Tuning a nanobody against alkylmercury lyase

The target is alkylmercury lyase from Streptomyces: MHHNAMNIELLIVPDCPNTRTAADHLHQELDRLDLRDVTFRTRTITSQAEAEAAHFTGSPTILIDGSDPFAEPGRAPGPTCRMYRAPEGLPGVPTANQLRGALADALRGEPVARHPDR

The starting binder is a 123-residue nanobody: QVQLQESGGGLVQPGGSLRLSCAASGFTINRYLMGWVRQAPGEGREWVSAISAGAGDTYYADSVKGRFTIARDNVKNTLYLLMDSLKSDDTAVYYCARQYLDDPKNLKGVDYWGQGTQVTVSS

This is the structural model for those sequences.
């Protein structure tokens, strides 16, 4: 019995032009990883206060178990657009490959390993 | 090759019941928010009901709450709308809709529509 507790949220601003592509990437990569029971919820950020509470640094943001796998240190929260660093440029969404990596990492979980002697 | 095909509409008296079906192909309905949207003659499309991906949380417009039940059969890949206590105001074409976001009421998120099935409530 495995916990399928992976929680995915797609955080967006109203009328974000990149929303469809982000959603399509999520659907595609969840299918590719055969994660039949994992889905995502959408949350719309409409104010600076909401952005700050969610640590939302731009639309779209994908949270996996409450954490942004693509977080960039020093970015201020705000209900604005966002860009991602990718090998071929600065797209407005994580690439399918980047998202697959983040989802795969979440599936494995970073073990909290304590080596008594190491 | 995503297809949504509705059936089960028809003519019914006020107070009657109908079950609408939406057979989906080309995708697994459990992975998407699925919904029903209706359009009365000469009017815009009105959101009716939705069921979320995975967990299957259900949502209803106030106008149908308590009378309509949305359900999903993942084995048959089919969405249902069980309609009870029908009123003349429920007369409309009912569309099955797939949404690419988990945002039940936002029809801008619909990426595939069925052809529609007519429901007519008339004495």
């Amino acid at each position: 019995m495995h916990h399928n507790a992976m929680n995915i949220e797609l955080l967006i601003v109203p009328d974000c032009p990149n929303t469809r592509t982000a959603a399509d990437h999520l659907h595609q990569e969840l299918d590719r990883l055969d994660l039949r029971d994992v889905t995502f919820r959408t949350r719309t950020i409409t104010s600076q206060a909401e952005a700050e509470a969610a640590h939302f640094t731009g639309s779209p943001t994908i949270l996996i178990d409450g954490s942004d796998p693509f977080a960039e240190p020093g970015r201020a929260p705000g209900p604005t657009c966002r860009m991602y660093r990718a090998p071929e440029g600065l797209p407005g969404v994580p690439t399918a490959n980047q998202l697959r990596g983040a989802l795969a990492d979440a599936l494995r979980g970073e073990p909290v390993a304590r080596h008594p002697d190491r | 090759q995503v297809q949504l095909q509705e059936s089960g509409g028809g003519l019914v008296q006020p107070g009657g019941s109908l079950r609408l079906s939406c057979a989906a192909s080309g995708f697994t309905i459990n992975r998407y928010l699925m919904g029903w949207v209706r359009q009365a003659p000469g009017e815009g499309r009105e959101w009716v009901s939705a069921i979320s991906a995975g967990a299957g949380d259900t949502y209803y417009a106030d106008s149908v709450k308590g009378r309509f039940t949305i359900a999903r059969d993942n084995v048959k890949n089919t969405l249902y709308l069980l309609m009870d206590s029908l009123k003349s105001d429920d007369t409309a074409v009912y569309y099955c809709a797939r949404q690419y976001l988990d945002d039940p009421k936002n029809l801008k998120g619909v990426d595939y529509w069925g052809q529609g099935t007519q429901v007519t409530v008339s004495s």

The target site spans helical residues from Thr19 to Asp31, loop residues Asp15 and Leu35 to Phe40, and strand residues Leu10, Arg41 and Thr42. Initially, the binder's CDR1 loop meets target His27, Asp31 and Arg36, CDR2 meets target Thr39 and Arg41, and CDR3 reaches both helix and strand.

Numbering is sequential along each chain, and residues belong to the binder unless marked as the target's. All structures and outcomes here are computed predictions, not laboratory measurements.

1. Problem: How does Y100D/D102H compare with the starting design? Solution: Its predicted affinity falls short. Tyr100 originally rests against target Arg20, while Asp102 forms a salt bridge with target Arg41. The candidate gives up both the ring and that charge and cannot be placed reliably, so either change could be responsible.

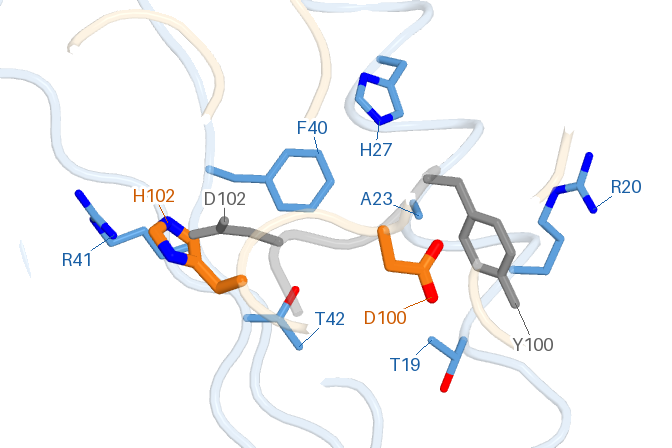
Y100D/D102H is overlaid on the earlier pose, with old side chains gray, new ones orange and target residues, including Arg20 and Arg41, blue. The close-ups each come from a single predicted structure, whose polar contacts are dashed; the description keeps to bonds found in a majority of the models.

2. Problem: Could D102N boost binding? Solution: Yes, predicted binding improves, making this the running best. Asn102 trades the salt bridge with target Arg41 for hydrogen bonds to target Thr39 and the Phe40 backbone, while Leu101 gains a backbone hydrogen bond to target Thr42. Unlike aspartate, asparagine can donate hydrogen bonds from its side chain, which probably suits this spot.

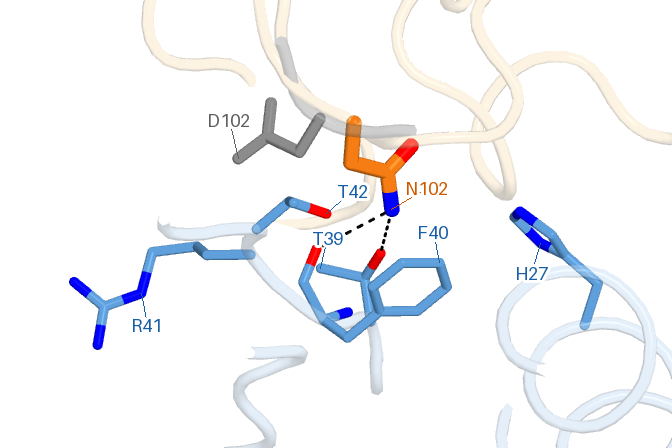
D102N is shown with target Thr39, Phe40 and Arg41.

3. Problem: Any binding benefit from Y100N/D103F? Solution: None, it is a large predicted liability. Tyr100 had leaned on target Arg20 and Ala23, whereas Asp103 only grazed target Thr42. Losing the tyrosine ring may matter, but no dependable pose emerges and neither change is tested alone.

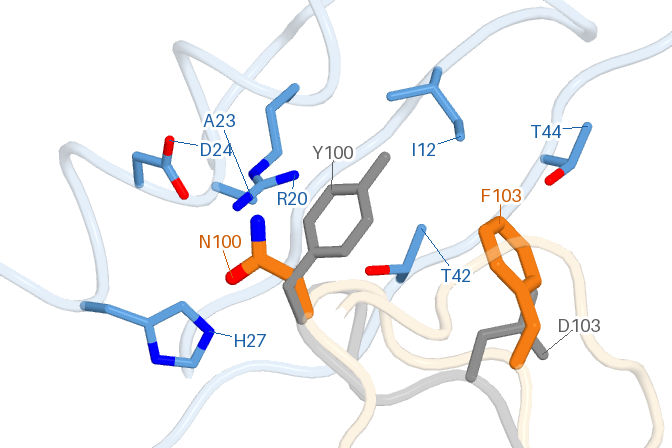
Y100N/D103F is overlaid on the earlier pose beside target Arg20, Ala23 and Thr42.

4. Problem: How would Y100N/K108R change engagement with the target? Solution: It weakens predicted engagement. Arginine keeps the charge that pairs Lys108 with target Asp15, while asparagine cannot match the broad surface of Tyr100. That points tentatively to the lost ring, though the new contacts are uncertain.

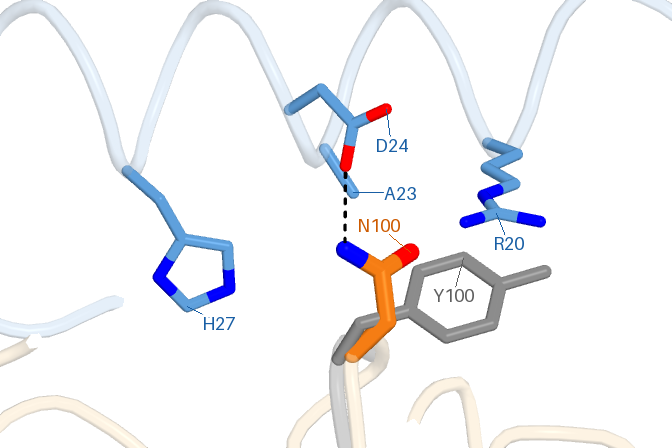
Y100N is shown with target Arg20, Ala23 and His27.

5. Problem: What is the net effect of R31H/Y32A? Solution: A large loss in predicted binding. Arg31 had formed salt bridges with target Asp31 and Asp34, and Tyr32 had lain against target His27. Mostly neutral histidine and tiny alanine seem poor substitutes, although there is no trustworthy pose to inspect.

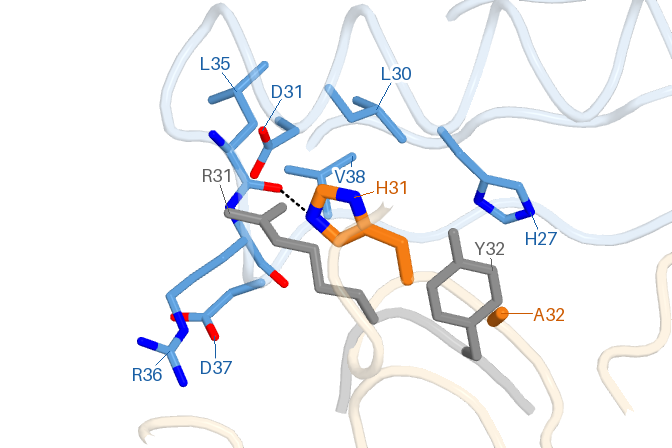
R31H/Y32A is shown with target His27, Asp31 and Arg36.

6. Problem: Does R31P strengthen or weaken the complex? Solution: It is predicted to weaken it. Proline restricts the backbone and lacks the charge and hydrogen-bond donors that Arg31 offers target Asp31 and the Leu35 backbone. Either drawback could explain why the binder's placement becomes uncertain.

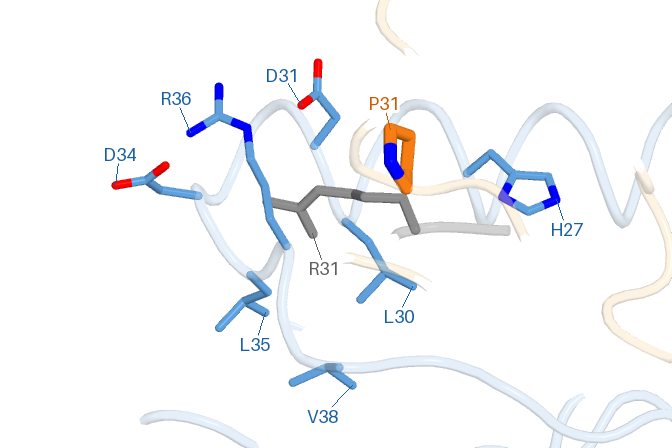
R31P is shown with target Asp31, Asp34 and Leu35.

7. Problem: How does N30Y/G54V compare with the running best? Solution: It comes out ahead in predicted affinity, and both changes carry forward. Neither old residue touched the target consistently. Now Tyr30 lies against target Arg36 and hydrogen-bonds to its backbone, while Val54 nestles against target Asp37 and Thr39. The larger side chains plausibly extend the interface along this loop, but their contributions cannot be separated.

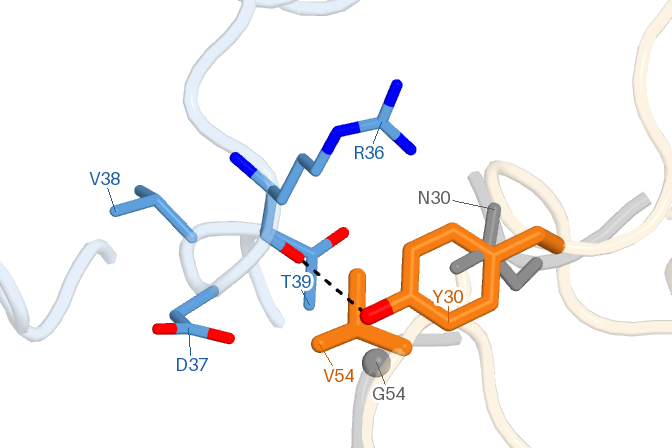
N30Y/G54V is shown with target Arg36, Asp37 and Thr39.

8. Problem: Could N102W boost binding? Solution: No, predicted binding drops. Trp102 meets target Arg41 and makes a backbone hydrogen bond to target Thr42, but the asparagine's bonds to target Thr39 and Phe40 disappear. Leu101 also loses its bond to target Thr42, and Arg31 its bridge to target Asp34. Added bulk apparently cannot repay these polar contacts.

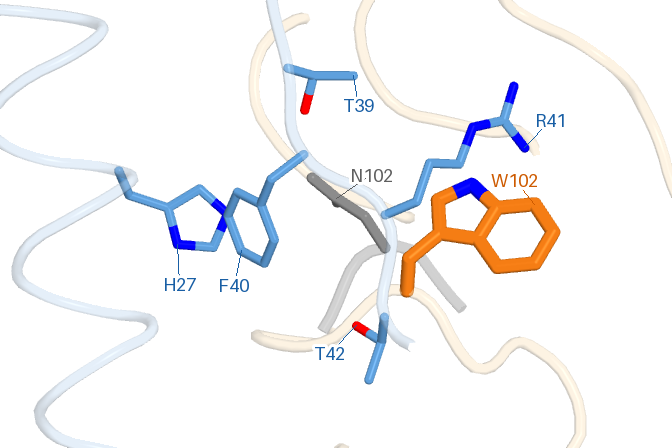
N102W is shown with target Thr39, Phe40, Arg41 and Thr42.

9. Problem: Any binding benefit from A53G? Solution: None, it is a predicted liability. Ala53 touches target Thr39, but glycine makes no lasting contact, and neighboring Val54 lets go of that threonine too. Removing the methyl group may loosen CDR2.

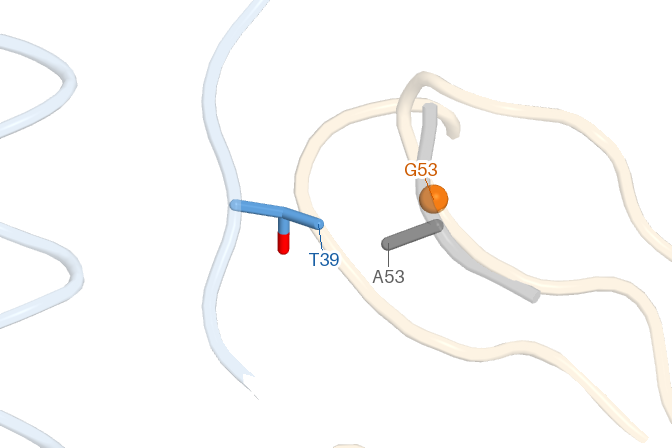
A53G is shown with target Thr39.

10. Problem: How would L101D change engagement? Solution: Predicted engagement weakens. Leu101 sits against target Thr42 and bonds to it through the backbone, whereas aspartate merely brushes target Phe40 and Thr42. A charged group is costly to pull out of water, so this position probably prefers a hydrophobic side chain.

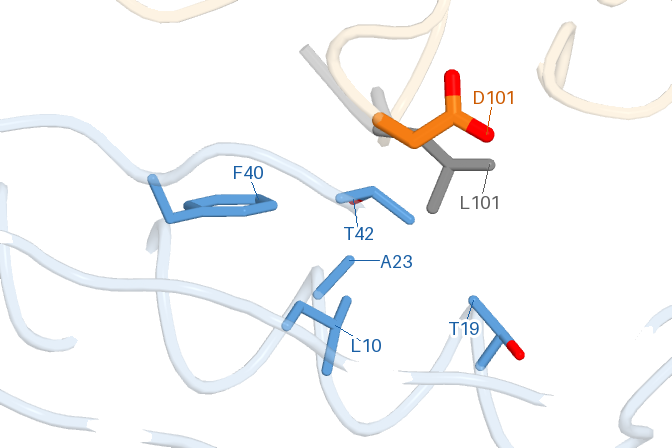
L101D is shown with target Thr19, Phe40 and Thr42.

11. Problem: What is the net effect of K105I? Solution: A gain in predicted binding, and a new running best. Neither lysine nor isoleucine holds a target contact here. Elsewhere, Arg31 gains hydrogen bonds to target His27 and Leu30 but loses its bridge to target Asp34. Ala53 parts from target Thr39, and Tyr100 from target Ala23. These mixed shifts do not clearly explain the gain.

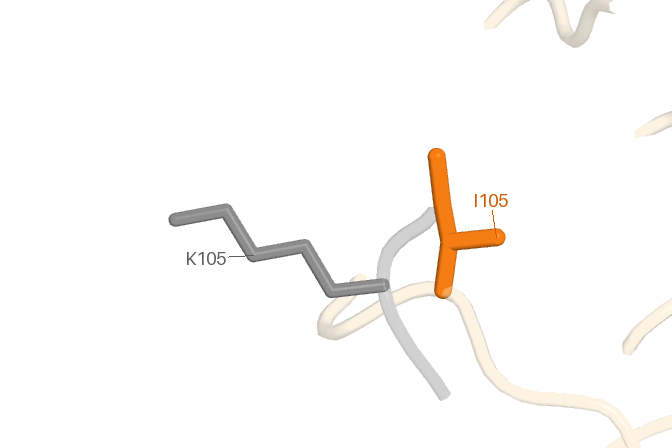
K105I is shown with the old binder overlaid on the new pose and no target residue near enough to draw.

12. Problem: Does Y32L/N102S strengthen or weaken the complex? Solution: It greatly weakens the modelled complex. In the running best, Tyr32 rests on target His27, while Asn102 now only skims target Thr39 and Phe40. Leucine lacks the ring and serine has less reach, but without a reliable pose the cause stays open.

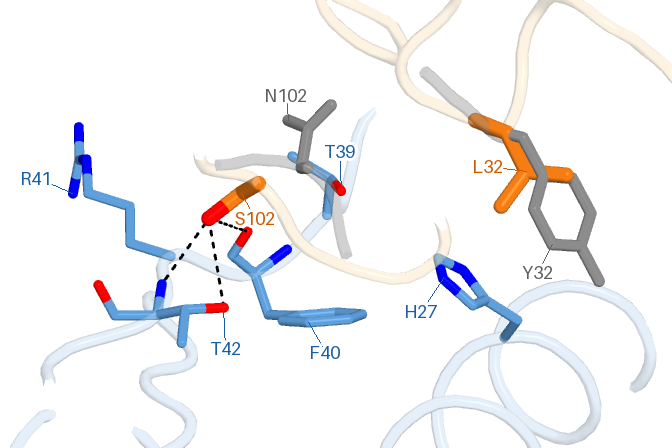
Y32L/N102S is shown with target His27, Thr39 and Phe40.

13. Problem: How does A55G compare with the running best? Solution: It matches it closely in predicted affinity and is not kept. Neither residue makes a steady target contact, so this methyl group appears dispensable.

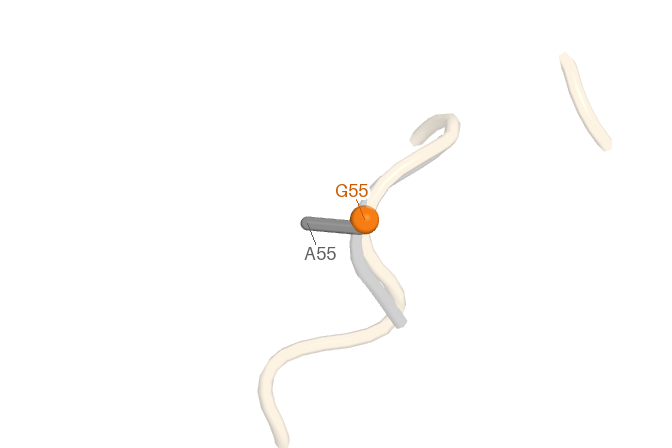
A55G is shown with no target residue near enough to draw.

14. Problem: Could Y32R/G109Y boost binding? Solution: Yes, predicted binding rises, and both changes join the running best. Arg32 preserves the packing against target His27 and adds a hydrogen bond to it, as a long side chain with a polar tip can. Tyr30 switches its hydrogen bond from target Arg36 to Asp37, and Arg31 loses its bond to target His27. Tyr109 has no stable target contact, though it could help indirectly.

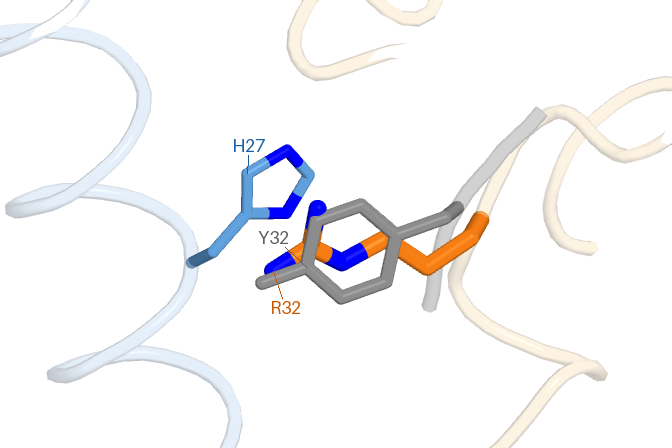
Y32R is shown with target His27.

15. Problem: Any binding benefit from L101R/D111K? Solution: None, it is a severe predicted liability. Leu101 now touches target Thr19, and Asp111 lies near the like-charged target Asp24. Lysine might ease that repulsion, while arginine would again put a charge at position 101. The candidate's pose is unresolved, so neither change can be singled out.

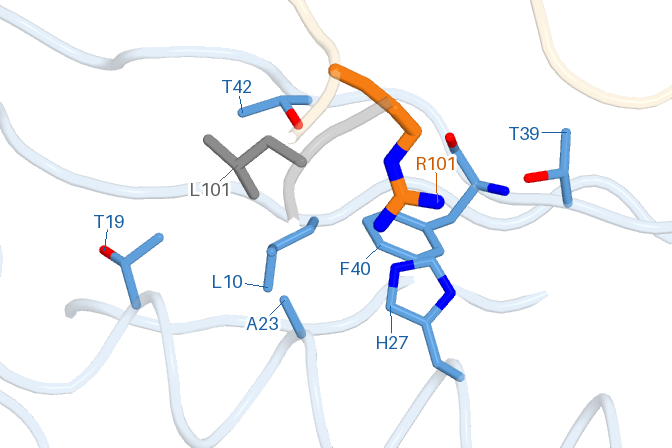
L101R is overlaid on the earlier pose beside target Leu10, Thr19 and Phe40.

16. Problem: How would N102D change engagement? Solution: It weakens predicted engagement. Asn102, once more bonded to target Thr39 and the Phe40 backbone, gives way to an aspartate that scarcely reaches target Phe40. Asp103 also loses hydrogen bonds to target Thr42. This reversal supports the idea that the amide's donor group matters.

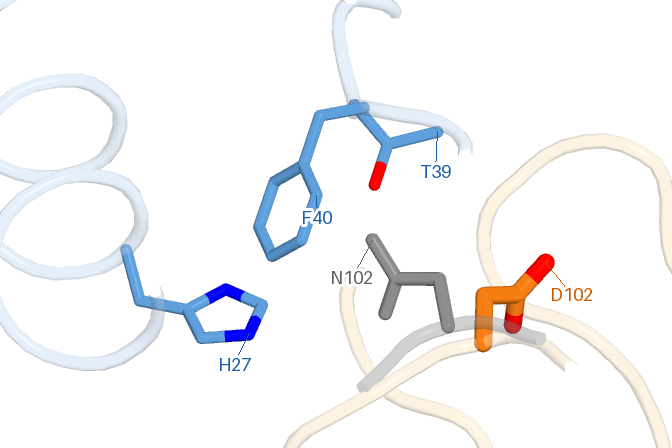
N102D is shown with target His27, Thr39 and Phe40.

17. Problem: What is the net effect of R31Y/N102M? Solution: A steep loss in predicted binding. Tyrosine cannot reproduce the salt bridge from Arg31 to target Asp31, nor methionine the hydrogen bonds from Asn102 to target Thr39 and Phe40. Both losses may contribute, though no convincing arrangement of the complex emerges.

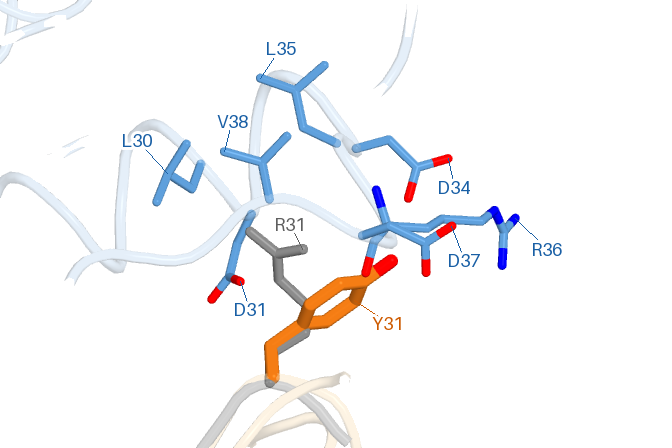
R31Y is overlaid on the earlier pose beside target Asp31, Leu35 and Arg36.

18. Problem: Does V54R/N102V strengthen or weaken the complex? Solution: It is expected to weaken it sharply. Arginine may crowd the spot where Val54 meets target Asp37 and Thr39, and Val102 has no amide to offer target Thr39 and Phe40. With the placement in doubt, both explanations remain tentative.

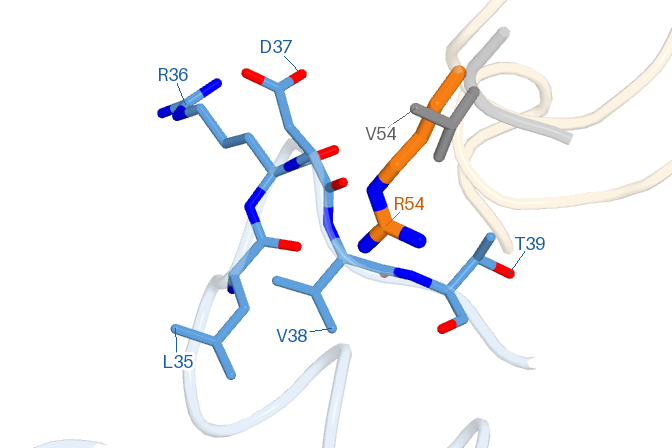
V54R is overlaid on the earlier pose beside target Asp37 and Thr39.

The overall best carries N30Y/Y32R/G54V/D102N/K105I/G109Y. Its interface is modelled with confidence, and its predicted binding is far better than the starting design's.

Its sequence is: QVQLQESGGGLVQPGGSLRLSCAASGFTIYRRLMGWVRQAPGEGREWVSAISAVAGDTYYADSVKGRFTIARDNVKNTLYLLMDSLKSDDTAVYYCARQYLNDPINLKYVDYWGQGTQVTVSS

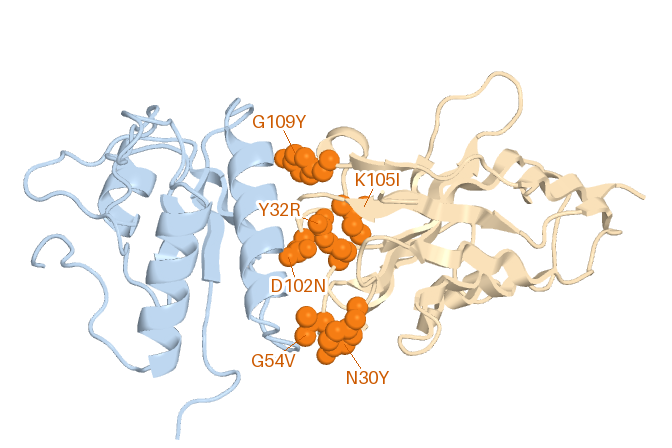
The final complex shows the target in pale blue, the binder in pale orange and the changed side chains as orange spheres.

What does this target want? In CDR1 and CDR2, the predictions favor Arg31, which pairs with target Asp31 and bonds to the backbone of target Leu35 and Arg36. They also favor aromatic Tyr30 and compact Val54 along that target loop, and Arg32 against target His27, although each arrives alongside another change.

In CDR3, they favor aromatic Tyr100 against target Arg20, hydrophobic Leu101 by target Thr19 and, most clearly, the amide of Asn102 at target Thr39 and Phe40. Asp103 adds hydrogen bonds to target Thr42, and Lys108 a salt bridge to target Asp15. Ile105 is favored without a direct contact.

The predictions argue against proline at binder position 31, glycine at 53, aspartate at 101, and aspartate or tryptophan at 102. Paired changes also suggest avoiding small polar residues at 100 and positive charge at 101.